# Mutating a nanobody against a Prosthecobacter acyl carrier protein

The site on this acyl carrier protein from Prosthecobacter poses a mixed chemical problem. Its helices expose leucine, methionine and isoleucine side chains among serines and acidic residues, so a binder must cover nonpolar surface while accommodating the polar and charged groups beside it. All structures and binding effects described here come from computation, not experiment.

Target sequence: MSDTLNSVVAIIREAVPGAEINPEADGDRSFKELGIDSLDKMSLLLGIQEKWNLEFTEQEIAELNSINDICRKVG

Starting nanobody: QVQLQESGGGLVQAGGSLRLSCAASGNIFSLAPVGWYRQAPGKEREFVAAIYRPTIAFYADSVKGRFTISRDNAKNTVYLQMNSLKPEDTAVYYCASIKKDYWGQGTQVTVSS

Predicted structure:
């Protein structure tokens, strides 16, 4: 989990420059609460898909709304 | 490098339609998602719509059911079809690449009542 969390956070920071993320506090906060809009979310999910060699369905994209959601999905 | 150019704006009466285009130079496939934003005078720029894949798109609540985003990857172009336009849709519309590193210069949409 911690290696997964670190990788997910690194991808988000690359995809959304200037995102202020505290991995220990923000894991269950929604992307909307973190100021990450839908284009930002699409950008970070591309990075996740590339890292883990995945392709998310439309339903999965709709359900992936926090850092911890992604960690549970790829973990 | 990526360059983005919006077009298709103009003056339209409420209830009318416009289609905006965002033409990209470079290989937009490697930058996949493209979004539309708008900014009315005196307001902050706000999200309108984004396209992830040809069949997967997301919309701001205020435009759902009225606006449709699409893309033609062969032309490196993203479209925003705007139907049932309202005066509140009046704004400069911008397209943006992923990471928001590249923005177009904007196209004005004015919806008269």

Residues are numbered sequentially along each chain, without an antibody numbering scheme. Target residues are labelled as such, and all others belong to the nanobody. Each candidate is built on the template, the best design so far, and compared with it.

## Contacts across the three CDRs

Candidate 1 is P33->F + K100->N. P33 in CDR1 rests on target M42 and L46, and K100 in CDR3 forms salt bridges with target D37 and D40. Per the model, the pair probably lowers affinity. No reliable binding geometry emerges, and either the added bulk or the lost charge pairing could be responsible.

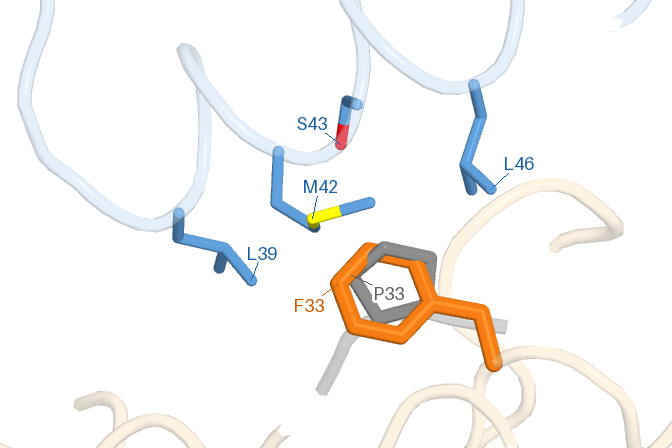
P33->F near target L39, M42, S43 and L46, with the old side chain gray, the new one orange and target residues blue. Each close-up shows one of several predicted models, with close polar atoms joined by dashes; the text goes by what most predictions agree on, which may be fewer bonds.

Candidate 2 is R53->F + F58->I + I98->H. R53 forms a salt bridge with target E55 and hydrogen bonds to target Q49 and the target F56 backbone. F58 covers target S38, M42 and I61, while I98 meets target S43. The mutant should bind less avidly than the template. Its placement is uncertain. Phenylalanine cannot make the polar bonds of R53, although that effect is not isolated.

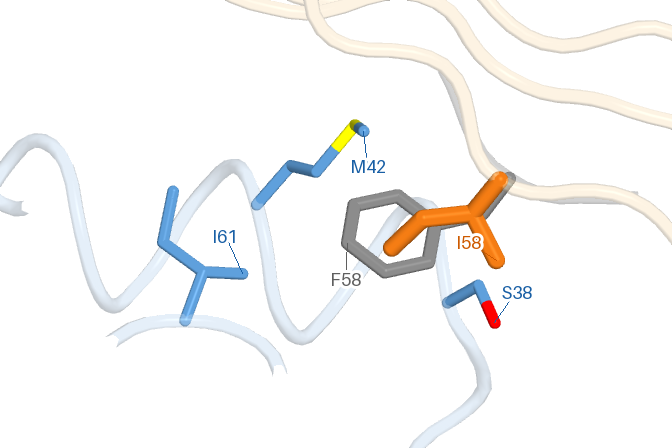
F58->I beside target S38, M42 and I61.

## CDR2 and the nonpolar patch

Candidate 3 is A32->N + Y52->L + R53->G. A32 has no steady contact, whereas Y52 lies against target M42, L46 and I61 and, like R53, hydrogen bonds to target Q49. Set against the template, the variant is predicted to be a much weaker binder. It has no well-defined complex, perhaps because the polar groups at 52 and 53 disappear together.

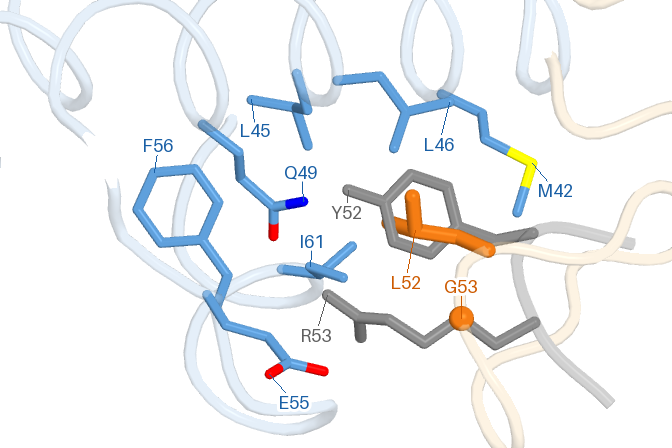
Y52->L + R53->G near target M42, L46, Q49, E55, F56 and I61.

Candidate 4 is A50->R + I51->V. A50 sits against target L39 and M42, and I51 only grazes target M42. The model suggests a sharp fall in affinity and cannot place the nanobody reliably. A long, charged arginine plausibly fits poorly where a methyl group met nonpolar side chains.

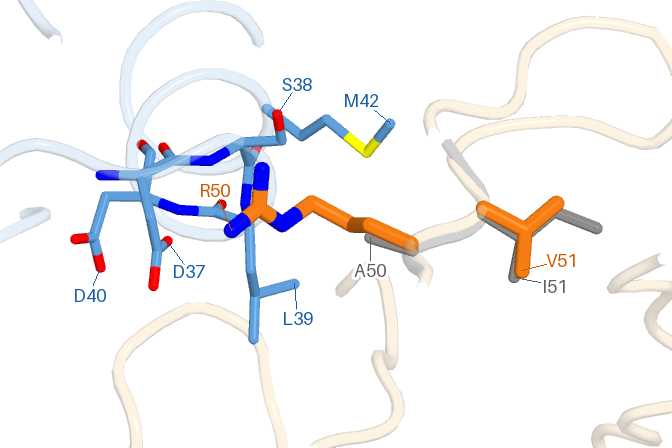
A50->R + I51->V laid onto the earlier design's pose, near target S38, L39 and M42.

Candidate 5 is Y52->P + I56->L + F58->G. Both aromatic residues contact target M42 and I61, and I56 lies against target E58 and I61. This mutant should bind far less avidly than the template. Its geometry is unresolved. Removing both rings strips away much nonpolar contact, and proline and glycine may also distort the loop.

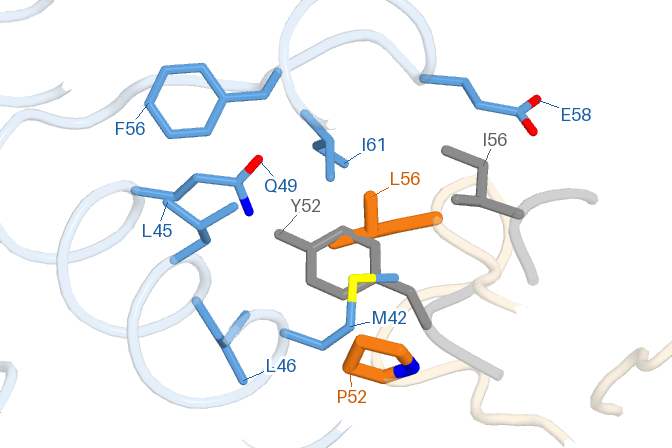
Y52->P + I56->L near target M42, L46, Q49, E58 and I61.

Candidate 6 is A50->K + F58->H, replacing residues that share target M42 and S38 or L39 as neighbors. The variant is a much weaker predicted binder than the template, with no dependable pose. As in candidate 4, a long cation at 50 is a likely cause, though the histidine may contribute.

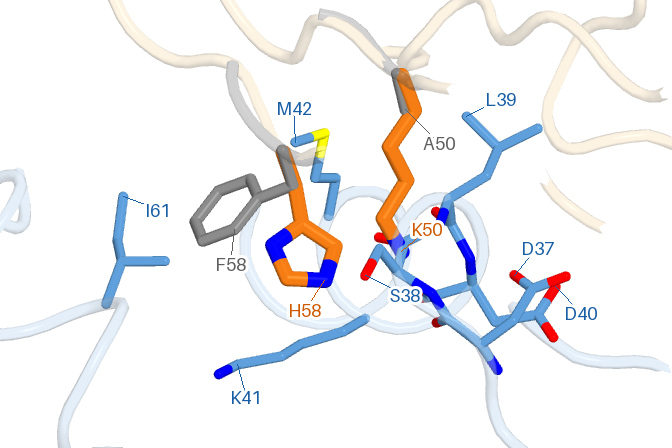
F58->H + A50->K laid onto the earlier design's pose, near target S38, L39, M42 and I61.

## Around target S38, L39 and S43

Candidate 7 is I98->V, at the CDR3 contact with target S43. Per the model, the mutation probably leaves affinity about the same. Valine keeps the contact, and the K99 backbone gains a hydrogen bond to target S43. The extra carbon of isoleucine appears dispensable, and the starting design remains the template.

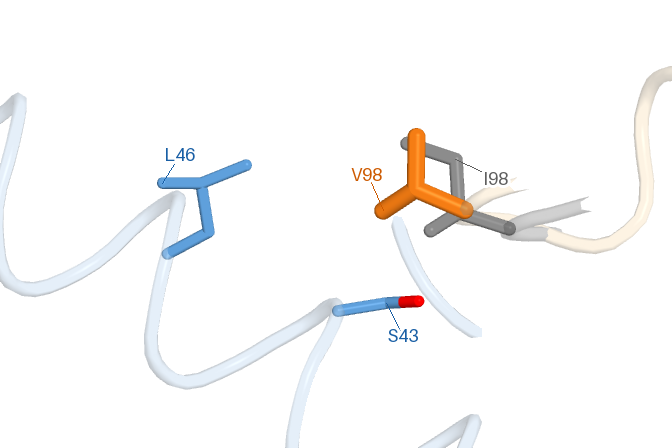
I98->V beside target S43 and L46.

Candidate 8 is A57->F, at a residue that only brushes target M42. The mutant should bind less avidly than the template. No trustworthy complex results, and the marginal original contact does not explain why.

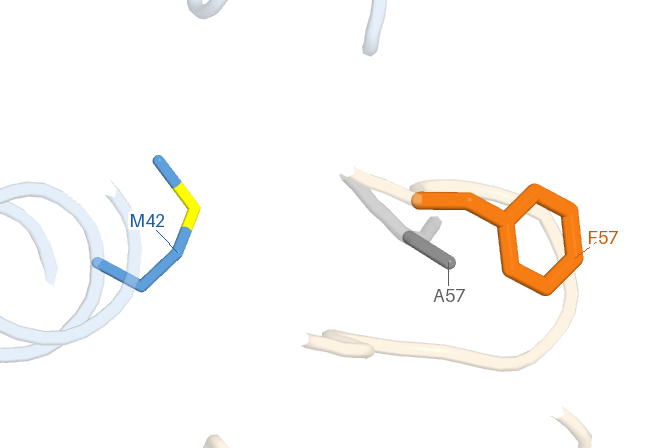
A57->F near target M42.

Candidate 9 is F58->D, replacing the ring that covers target S38, M42 and I61. Set against the template, this variant is a stronger predicted binder. D58 gives up the nonpolar contacts but stays against target S38 and hydrogen bonds to it, while K100 gains contact with target L39. A short hydrogen-bond acceptor seems to suit the serine better than the ring does. F58->D is carried into the template.

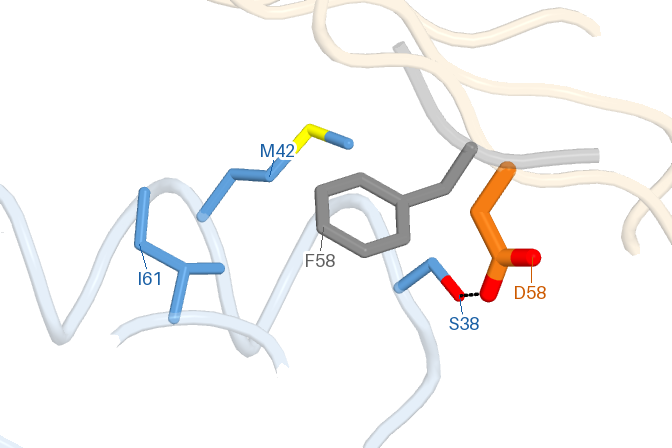
F58->D beside target S38, M42 and I61.

Candidate 10 is A50->P + I56->L. A50 contacts target L39 and M42, and I56 now contacts target E58. The model points to a large loss of affinity and leaves the binding mode unsettled. Proline may disturb the strand at 50, but I56->L, also present in candidate 5, cannot be excluded as the cause.

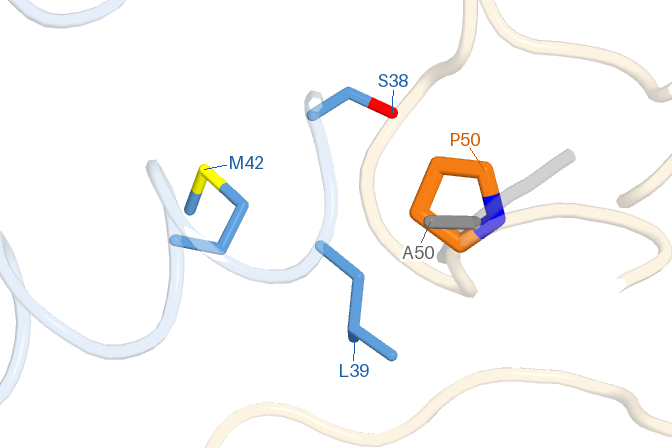
A50->P near target S38, L39 and M42.

Candidate 11 is A96->G, at the base of CDR3 and just within reach of target L39. The mutant is expected to bind less avidly than the template. Glycine keeps that faint contact, but Y52 loses target L46 and K99 loses target A15. These distant losses suggest that the alanine helps hold the loops in position.

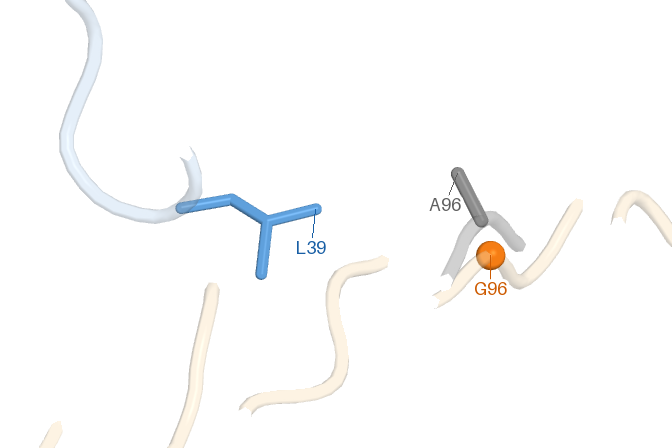
A96->G near target L39.

## The surroundings of target M42 and L39

Candidate 12 is Y52->M + P54->R + I98->V. Y52 contacts target M42, L46, I61 and Q49, P54 has no steady partner, and I98 meets target S43. The variant is predicted to be a stronger binder than the template. M52 keeps the nonpolar contacts without the hydrogen bond to target Q49, R54 finds no steady partner, and V98 only skims target S43.

Since I98->V alone was neutral on the earlier template, the CDR2 mutations are the likelier source. Methionine may mould to the patch, or arginine may complement the acidic target at a distance. All three mutations are carried forward.

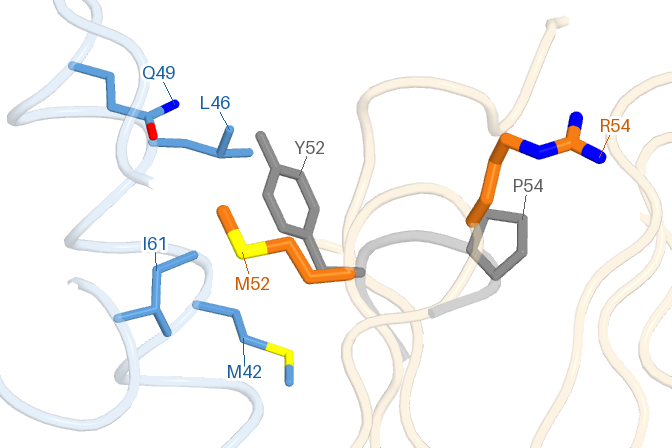
Y52->M + P54->R near target M42, L46, Q49 and I61.

Candidate 13 is D58->Y + S97->F. D58 hydrogen bonds to target S38, and S97 lightly touches target L39. Per the model, the pair probably reduces affinity greatly. The complex is poorly defined. Losing the aspartate is consistent with candidate 9, and a ring at 97 may add crowding.

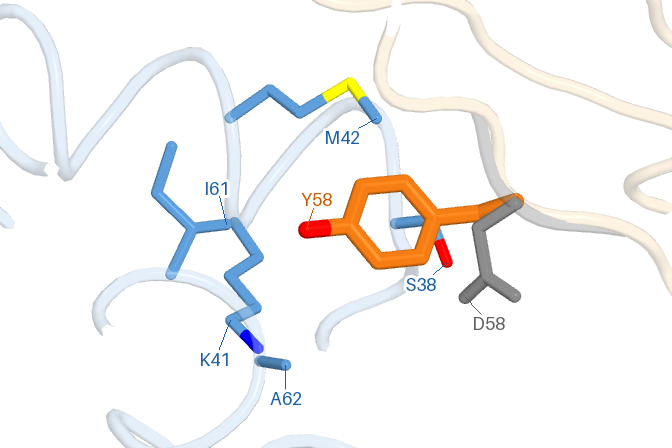
D58->Y laid onto the earlier design's pose, near target S38, K41, M42 and I61.

Candidate 14 is G35->S, at a glycine on the verge of contact with target L39. The mutant should bind much less avidly than the template, and it cannot be placed with confidence. Even a small side chain may intrude on the space that the leucine occupies.

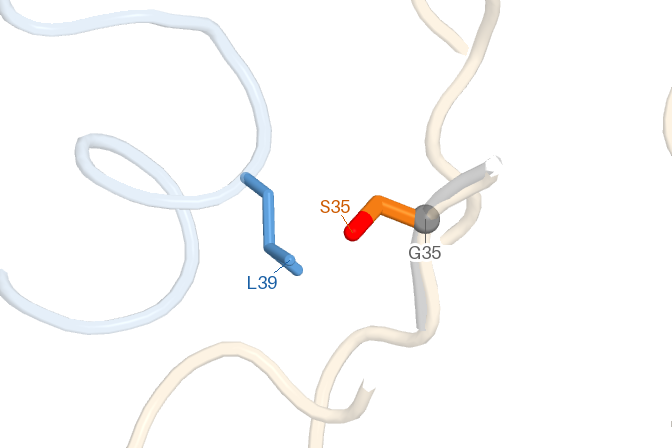
G35->S laid onto the earlier design's pose, near target L39.

Candidate 15 is V34->M + M52->Q. V34 grazes target L39, and M52 contacts target M42, L46 and I61. Set against the template, the variant is a stronger binder in the model. M34 remains marginal to the interface, Q52 retains only target M42, and F29 now meets target L46. A shift in CDR1 may contribute, but neither mutation can be credited alone. Both enter the template.

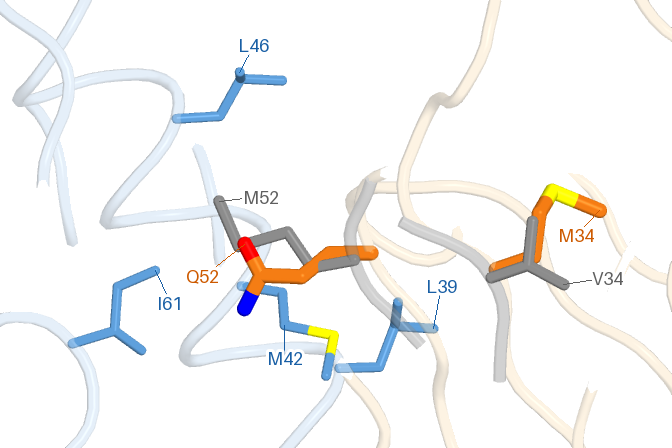
M52->Q + V34->M near target L39, M42, L46 and I61.

Candidate 16 is I56->Y, at the contact with target E58. The model indicates a steep drop in affinity. Y56 contacts target M42, E58 and A62, Q52 reaches target I61, and T55 hydrogen bonds to target E58. However, F29 loses target L46, R53 loses its hydrogen bond to target Q49, and K99 loses its salt bridge with target E14. The larger ring appears to shift the nanobody, gaining local contacts at the expense of more valuable ones.

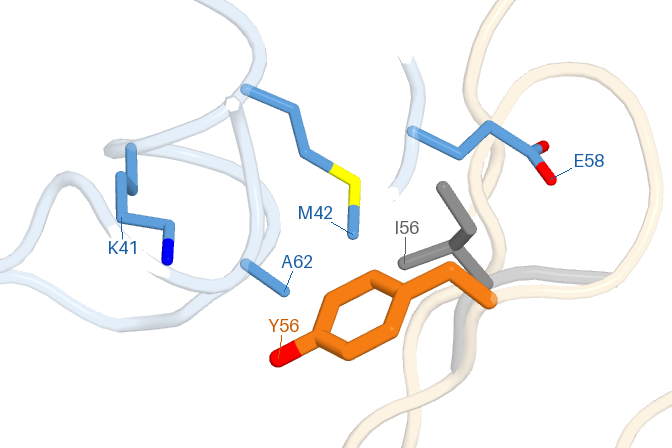
I56->Y with the old binder laid onto the new pose, near target K41, M42, E58 and A62.

## The assembled interface

The best design is candidate 15, which carries V34->M + Y52->Q + P54->R + F58->D + I98->V. It is predicted to bind far more strongly than the starting nanobody, with a confidently modelled interface.

Final sequence: QVQLQESGGGLVQAGGSLRLSCAASGNIFSLAPMGWYRQAPGKEREFVAAIQRRTIADYADSVKGRFTISRDNAKNTVYLQMNSLKPEDTAVYYCASVKKDYWGQGTQVTVSS

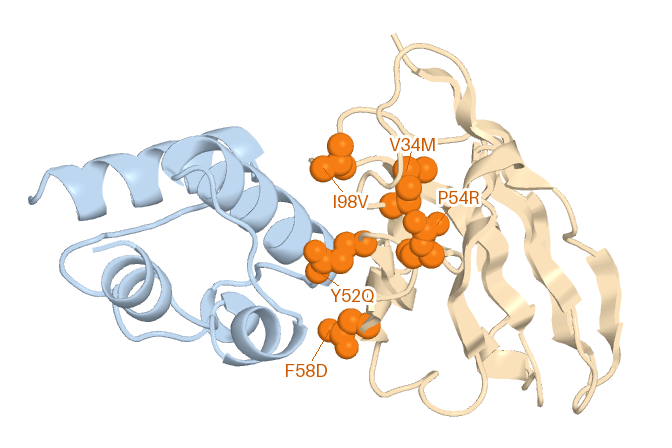
The whole final complex, with the target pale blue, the binder pale orange and the side chains that differ from the start as orange spheres.

The predictions favor a close nonpolar fit over target L39, M42 and L46, supplied by compact P33 and A50 together with F29 and framework Y37. Glycine at 35 and alanine at 96 are preferred to the substitutes tried near target L39. Position 52 needs no ring, as methionine and glutamine both appear in improved designs. Isoleucine suits 56, and either valine or isoleucine serves at 98.

Around this center, the favored design pairs polar groups with specific partners. A short acceptor, D58, meets target S38, and Y37 hydrogen bonds to target D37, with F47 alongside. R53 bonds to target Q49 and the target F56 backbone. K99 pairs with target E14, and K100 with target D37 and D40, although R53 and K100 were replaced only in combinations and K99 never was.

The predictions disfavor any crowding at 35 and aromatic rings at 56 or 57. With less certainty, they also disfavor long cations or proline at 50 and rings at 33 or 97. Above all, they argue against adding local contacts that displace the polar bonds at the rim of the site.